The binder in this series covered a largely helical surface of H-NS, a DNA-binding protein from Pseudomonadota. The surface runs along a long helix, around a turn and over a short helix beyond it, and it mixes aliphatic side chains with charged and polar ones.

Target sequence: MAQVDLSAYDLAGLKALQAEIEKQIKDRQQQEVKKAREQILAIAQDVGVPVEELFSNSGAKSKGNTGKKAQPQYQNPADSSQTWTGRGRQPRWIADGLANGKILDEYRI

The starting design, a minibinder of 71 residues, had this sequence: SYISEEEARRASTYELMNMLMEARSGRRELGLDDLVRILNVVRGRGASKMTFMFMLREAKAANYREAAMRQ

Co-folded model of the target and the binder:
């Protein structure tokens, strides 16, 4: 294994090396995040999960959601006109699904 | 890595789902390799497509949170 000889550096050199090491660590962390994202995406594609659904919720938040005070978070797959914000009383179509063993996240938009 | 392959295989799908949810919220520390490991273990179990979709979303959110915290 290679070792770095630090005795050849004066104080300014050590500070410059420290800054470069910190930069390289940050670069590697960002590469690892990108790699993990790519791997998660590849797994989603492998099982036939729509990639658009994975990314749409991370970029959906914007300042000034001016059309409505609350966005629907759930939608009935059998009837797209039936939506629910997740607040207030549960709609019957959600309550029926949960009673039949479905989970709430199966309706999430 | 905070969880081994063997530890992930021993945990129930519900326990693994909770680990991802906790990582997303910052209550649990998981490495980025752990997120992928958990997804692969659950994929091998034949969990419902909807359950797996939820776990994919949680892992993606945990990955994003980890990146943001390292800024």
């Amino acid at each position: 294994m290679a070792q770095v000889d630090l005795s050849a550096y004066d104080l300014a050199g050590l500070k410059a090396l420290q800054a470069e090491i910190e930069k390289q660590i940050k670069d590697r962390q960002q590469q690892e995040v990108k790699k993990a994202r790519e791997q998660i995406l590849a797994i989603a594609q492998d099982v036939g999960v729509p990639v658009e659904e994975l990314f749409s919720n991370s970029g959906a938040k914007s300042k000034g959601n001016t059309g409505k005070k609350a966005q629907p978070q759930y939608q009935n797959p059998a009837d797209s006109s039936q939506t629910w914000t997740g607040r207030g009383r549960q709609p019957r179509w959600i309550a029926d699904g949960l009673a039949n063993g479905k989970i709430l996240d199966e309706y999430r938009i | 890595s905070y969880i081994s392959e063997e530890e992930a295989r021993r945990a129930s799908t519900y326990e693994l789902m909770n680990m991802l949810m906790e990582a997303r919220s910052g209550r649990r520390e998981l490495g980025l390799d752990d997120l992928v490991r958990i997804l692969n273990v659950v994929r091998g179990r034949g969990a419902s497509k909807m359950t797996f979709m939820f776990m994919l979303r949680e892992a993606k959110a945990a990955n994003y949170r980890e990146a943001a915290m390292r800024q």

All structures and outcomes described here are computed predictions, with no measured affinities behind them. Each variant made a single swap in the running best and was compared with it.

## Variant 1: R57L

Swapping Arg57 in the binder's helix 4 for leucine was predicted to impair binding. Neither the starting design nor the variant could be placed reliably on the target, so the loss could not be traced to a contact. The swap removed a positive charge and a hydrogen-bond donor, either of which may have mattered. The starting design remained the running best.

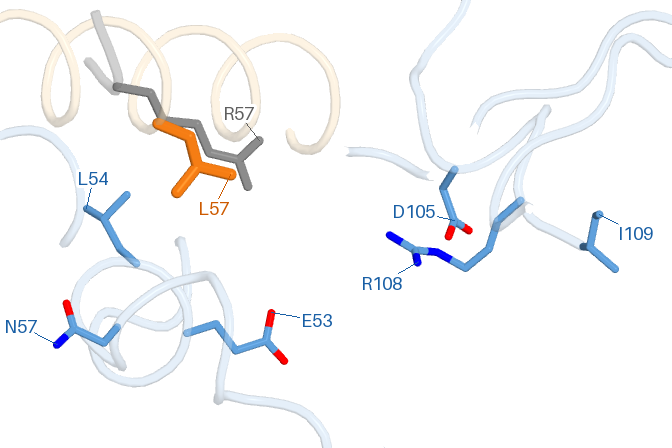
The R57L swap, with the old side chain in gray, the new one in orange, and target residues Glu53, Leu54, Asn57, Asp105, Arg108 and Ile109 in blue. In every panel, a dashed line is a polar contact in that particular model; only those that persist from model to model count as bonds in the text.

## Variant 2: R57K

Lysine at the same helix 4 position was predicted to be tolerated. The binder's placement was still uncertain, leaving only side-chain chemistry to go on. Since lysine could stand in for arginine and leucine could not, a long, positively charged side chain seemed to be preferred here. With nothing gained, Arg57 stayed.

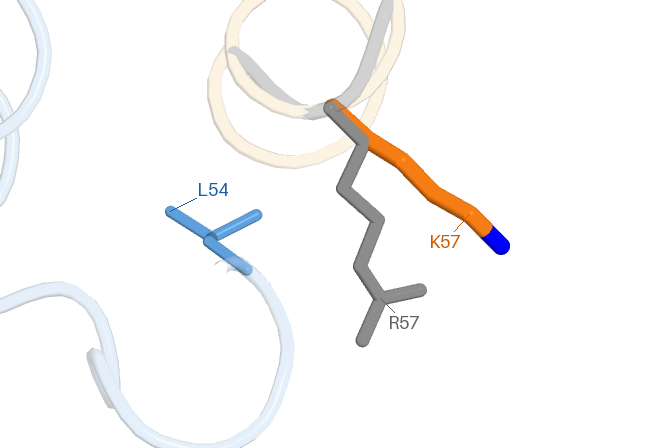
R57K near target Leu54, with the old binder laid onto the new pose.

## Variant 3: R43H

Replacing Arg43 in the binder's helix 3 with histidine gave a predicted loss. Again, neither model settled on a dependable binding mode. Histidine is shorter than arginine and mostly uncharged at neutral pH, so reduced reach or charge was a possible cause. The swap was dropped.

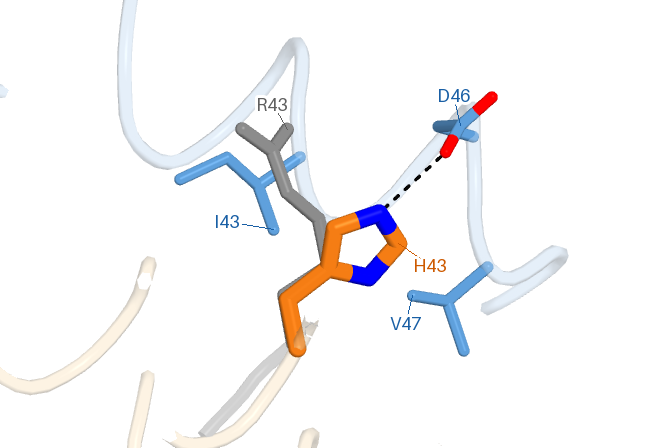
R43H with target Ile43, Asp46 and Val47, the old binder superposed on the new pose.

## Variant 4: L32P

Leu32 in the binder's helix 3 was swapped for proline, and predicted affinity increased sharply. The leucine design had no trustworthy position on the target, whereas this variant took up a defined one, with Pro32 resting against Glu32 and Val33 of the target's long helix.

Proline usually disrupts the middle of a helix but is well accepted in its first turn. Here it may have restrained the backbone near the beginning of helix 3 while offering the target a compact nonpolar ring. Without a reliable earlier pose for comparison, this remained an inference. The L32P variant became the running best.

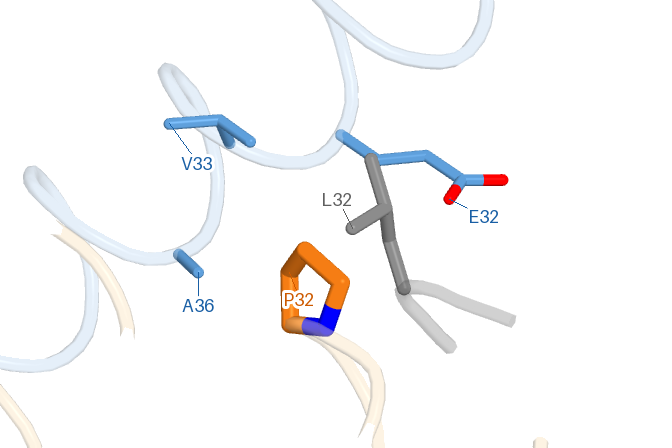
L32P alongside target Glu32, Val33 and Ala36.

## Variant 5: M21V

Valine in place of Met21, in the binder's helix 2, left predicted affinity about where it was. Neither residue made a lasting contact with the target. Valine is shorter and less suited to helices than methionine, but away from the interface that apparently mattered little. Met21 was retained.

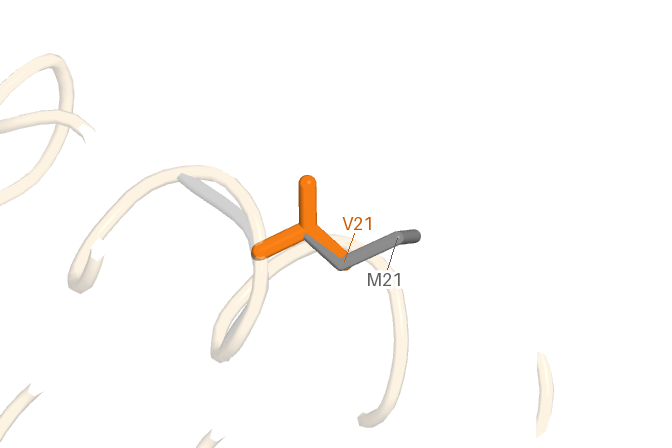
M21V with the old binder overlaid on the new pose and no target residue near enough to draw.

## Variant 6: A67F

Enlarging Ala67 in the binder's helix 4 to phenylalanine was predicted to be neutral. The alanine had only grazed target Val33, while the aromatic ring packed against it. The binder also moved, and its Arg57 gained a hydrogen bond to the backbone of target Ser56. These added contacts brought no net benefit, for reasons the model did not make clear, and the swap was not kept.

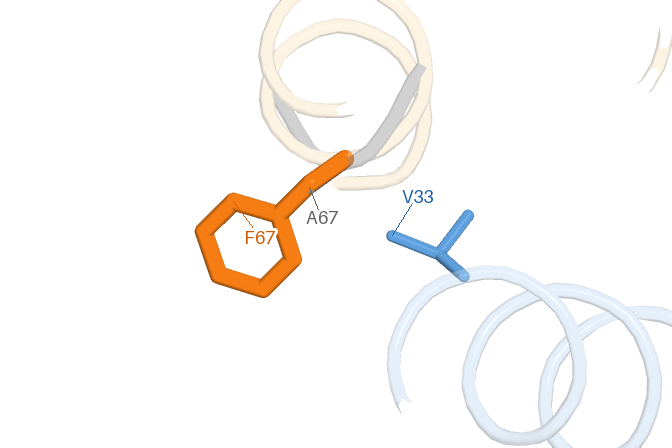
A67F next to target Val33, with the old binder aligned to the new pose.

## Variant 7: F54Y

Tyrosine for Phe54, also in helix 4 of the binder, produced neither a predicted gain nor a loss. The pose shifted, but neither ring engaged the target consistently. The extra hydroxyl presumably had no target partner to bond with and no interface packing to disturb. The running best was unchanged.

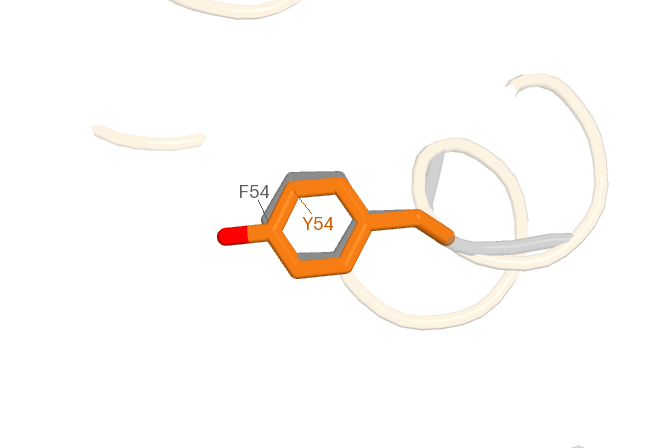
F54Y after superposing the old binder on the new pose, with no target residue within drawing range.

## Variant 8: A59Y

The swap of Ala59 to tyrosine in the binder's helix 4 was predicted to be damaging. Alanine had made slight contact with target Ile40, and tyrosine, despite its size, found no stable target contact at all.

The binder settled differently. Its Pro32 gained packing on target Ala36, and its Leu35 and Val36 reached target Ile40. In exchange, Pro32 left target Glu32, and binder Arg43 and Leu56 both came away from target Ile43. A likely reading was that the ring could not fit where the methyl group had been, and that the new packing did not make up for the loss around Ile43. Ala59 stayed.

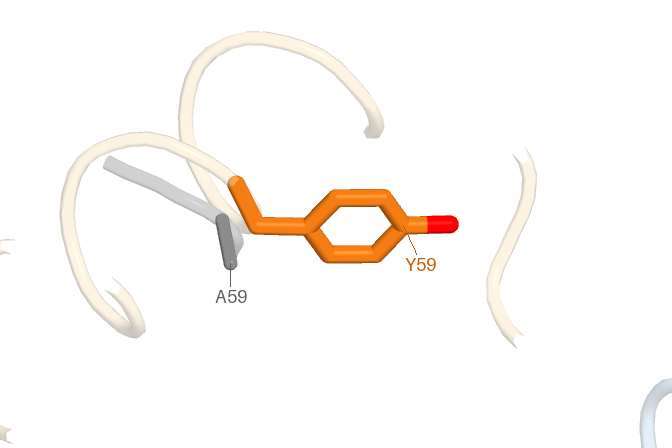
A59Y with the old binder laid over the new pose; no target residue lies close enough to appear.

## Variant 9: P32R

When Pro32 in the binder's helix 3 became arginine, the modelled interface deteriorated. Arginine still lay against target Glu32 and Val33 and also reached Ala36. In the altered pose, binder Tyr14, Leu56 and Tyr64 picked up target Leu98, Leu54 and Val33, respectively. However, binder Val36 lost target Ala36, binder Leu56 lost target Ile43, and binder Lys60 lost target Leu54.

Proline had now outperformed both leucine and arginine. This suggested that its value lay in its compact shape or backbone restraint, since merely touching the same target residues was not enough. Pro32 was kept.

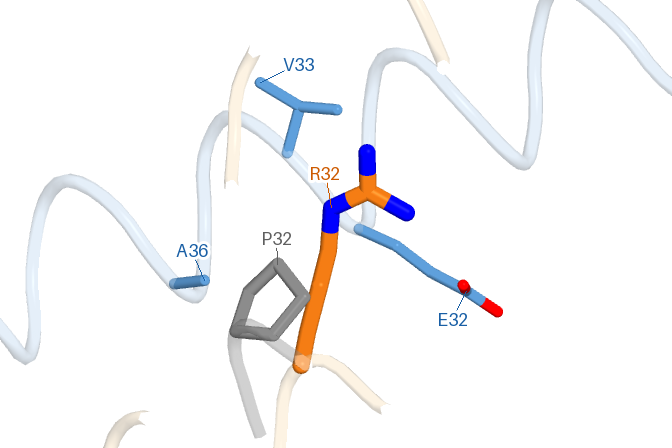
P32R with target residues Glu32, Val33 and Ala36.

## Variant 10: L56V

Shortening Leu56 in the binder's helix 4 to valine decreased predicted affinity. Leucine had fitted against target Ile43, Ala44 and Val49, a hydrophobic patch where the long helix runs into the turn. Valine gave up that patch and met target Leu54 instead. As the binder shifted, its Arg57 also lost a hydrogen bond to the backbone of target Glu53.

Both side chains are nonpolar, so reach and shape probably made the difference. Valine branches close to the backbone and cannot extend as far into such a patch. The swap was discarded.

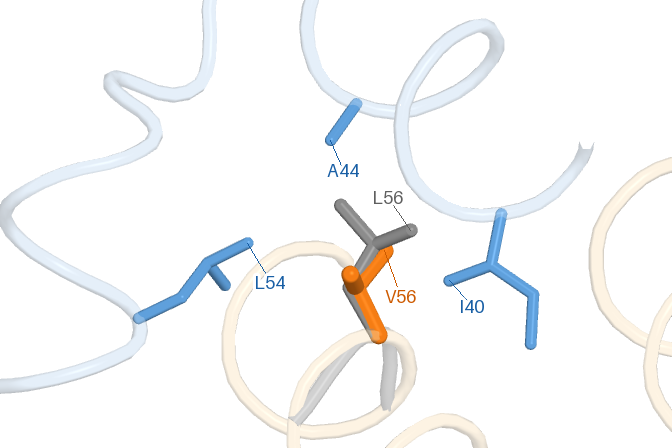
L56V among target Ile40, Ala44 and Leu54, with the old binder fitted onto the new pose.

## Variant 11: S25A

Alanine at Ser25, in the binder's helix 2, was predicted to be tolerated. This position had no persistent target contact before or after. Elsewhere, binder Tyr64 gained packing on target Pro77 and a hydrogen bond to the backbone of target Tyr107, and binder Ala67 closed onto target Val33. Those indirect changes did not add up to a predicted gain, and Ser25 remained.

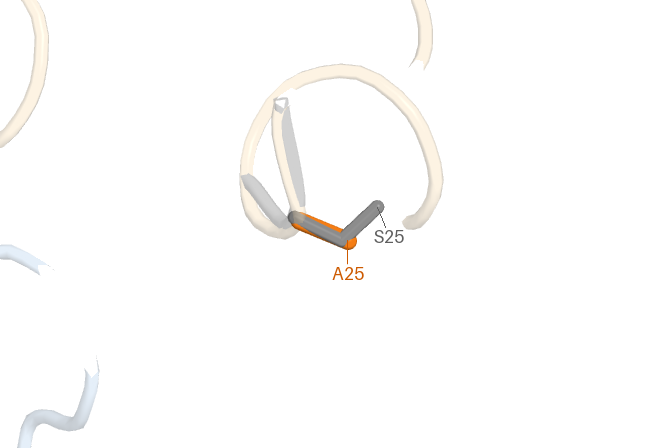
S25A, shown with the old binder aligned to the new pose and no target residue close enough to include.

## Variant 12: R27K

Exchanging Arg27, in a binder loop, for lysine made little difference to predicted binding. The pose moved, but neither side chain held on to the target. That was consistent with a charge-preserving swap outside the interface. The running best still carried only L32P.

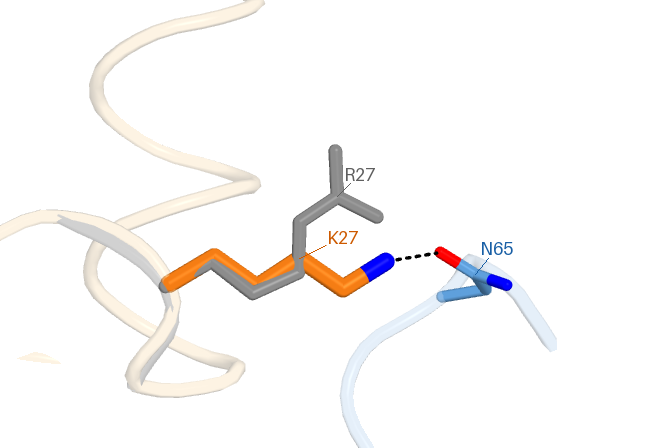
R27K and target Asn65, with the old binder overlaid on the new pose.

## Variant 13: F52M

Replacing Phe52 in the binder's helix 4 with methionine was predicted to be advantageous. Phenylalanine had leaned on target Ile43 and Val47, whereas methionine kept only Val47. The binder repositioned, bringing its Lys49 against target Gly48 and its Leu56 against target Ile40.

The benefit therefore seemed to come through the neighbours. A slimmer, flexible side chain in place of a rigid ring may have let helix 4 sit more snugly on the target while preserving hydrophobic contact with Val47. F52M joined L32P in the running best.

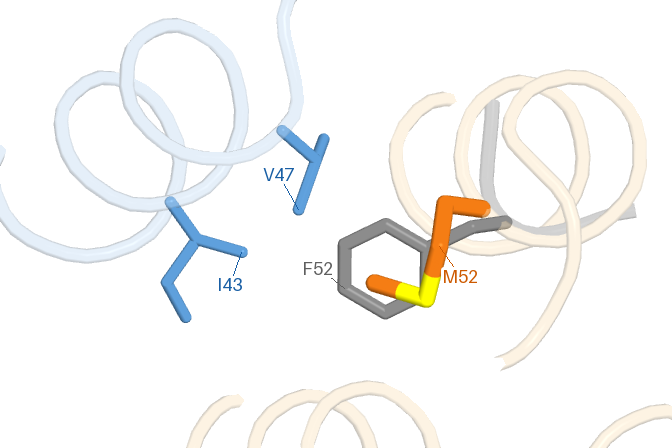
F52M beside target Ile43 and Val47, the old binder superposed on the new pose.

## Variant 14: A67M

With methionine replacing Ala67 in the binder's helix 4, predicted affinity held roughly level. The longer side chain turned a glancing contact with target Val33 into proper packing, but the pose shifted and binder Glu66 lost its own contact with that valine. One contact may simply have replaced another. As with phenylalanine, extra bulk here offered no predicted advantage, so Ala67 stayed.

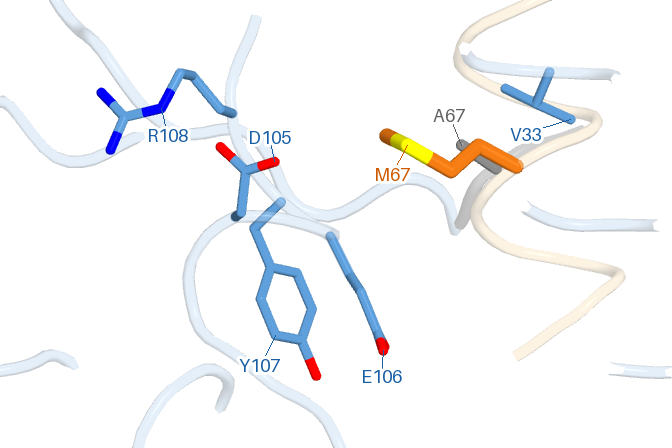
A67M with target Val33, Asp105, Glu106, Tyr107 and Arg108, the old binder laid onto the new pose.

## Variant 15: A61S

Serine for Ala61 in helix 4 of the binder was predicted to leave binding essentially unchanged. Neither residue had a regular partner on the target. A shift in pose brought binder Ala67 against target Val33, without any overall effect. The swap was not carried forward.

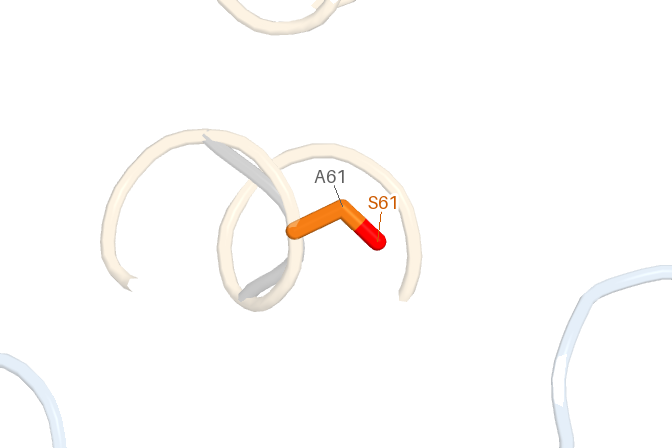
A61S with the old binder fitted to the new pose and no target residue near enough to show.

## Variant 16: E66I

Glu66 in the binder's helix 4 was swapped for isoleucine, and the modelled interface improved. Glutamate had packed against target Val33, while isoleucine only brushed it, so direct hydrophobic packing by the new side chain was an unlikely explanation. In the adjusted pose, binder Ala67 lay against Val33, and binder Arg70 formed a salt bridge with target Glu32.

Removing the negative charge may have freed Arg70, one helical turn away, to pair with the target, or it may have eased repulsion from Glu32. The Ala67 contact had appeared in earlier variants without benefit, which made the salt bridge the more plausible contributor. E66I was kept.

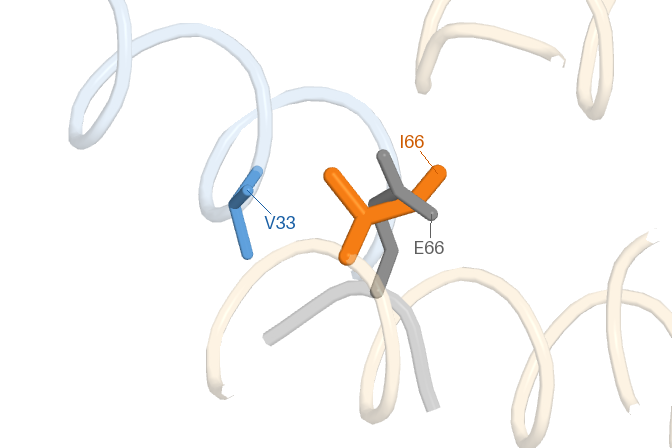
The E66I swap beside target Val33.

## The final design

The overall best design combined L32P, F52M and E66I. It showed a large predicted gain over the starting design, and its interface was modelled with confidence.

Final sequence: SYISEEEARRASTYELMNMLMEARSGRRELGPDDLVRILNVVRGRGASKMTMMFMLREAKAANYRIAAMRQ

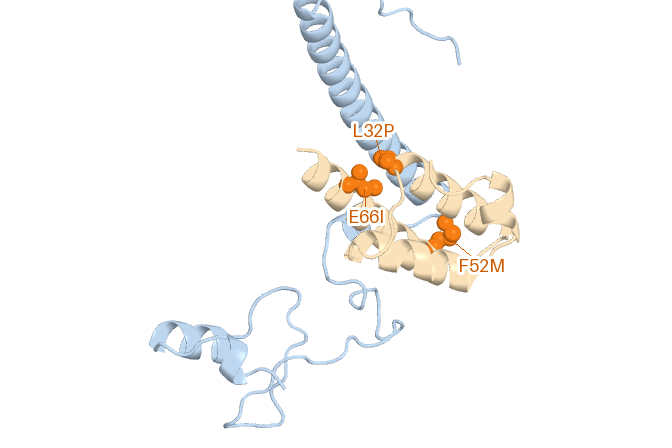
The whole final complex, with the target in pale blue, the binder in pale orange, and the side chains changed by L32P, F52M and E66I as orange spheres.

## What this target wants from a binder

The predictions favored binder helices 3 and 4 laid over the target's hydrophobic strip. At the centre, binder Leu56 reached target Ile40, Ile43, Ala44 and Val49, and this position appeared to need leucine's length. Beside it, flexible Met52 suited target Val47 better than phenylalanine did. At position 32, proline was preferred against target Glu32 and Val33. Other nonpolar binder residues, none of them varied, filled out the interface: Val36 on target Ala36 and Gln39, Leu39 on target Ile43, and Met53 on target Val49 and Glu53.

Around this core, the models favored long, basic side chains. Binder Arg43, Arg57 and Arg70 formed salt bridges with target Asp46, Glu53 and Glu32, respectively, and lysine was an acceptable substitute at position 57 in the starting design. Binder Lys49, Arg57, Asn63 and Arg70 hydrogen-bonded to the target backbone at Gly48, Glu53, Val33 and Gln29, in that order, while binder Lys60 lay across target Leu54 and Phe55. At binder position 66, uncharged isoleucine was favored over glutamate.

The predictions argued against leucine at binder position 57, histidine at 43, leucine or arginine at 32, a shortened side chain at 56, and a bulky ring in place of the small Ala59. They offered no reward for enlarging Ala67, or for the modest swaps at binder positions 21, 25, 27, 54 and 61, which lay outside the modelled contact surface.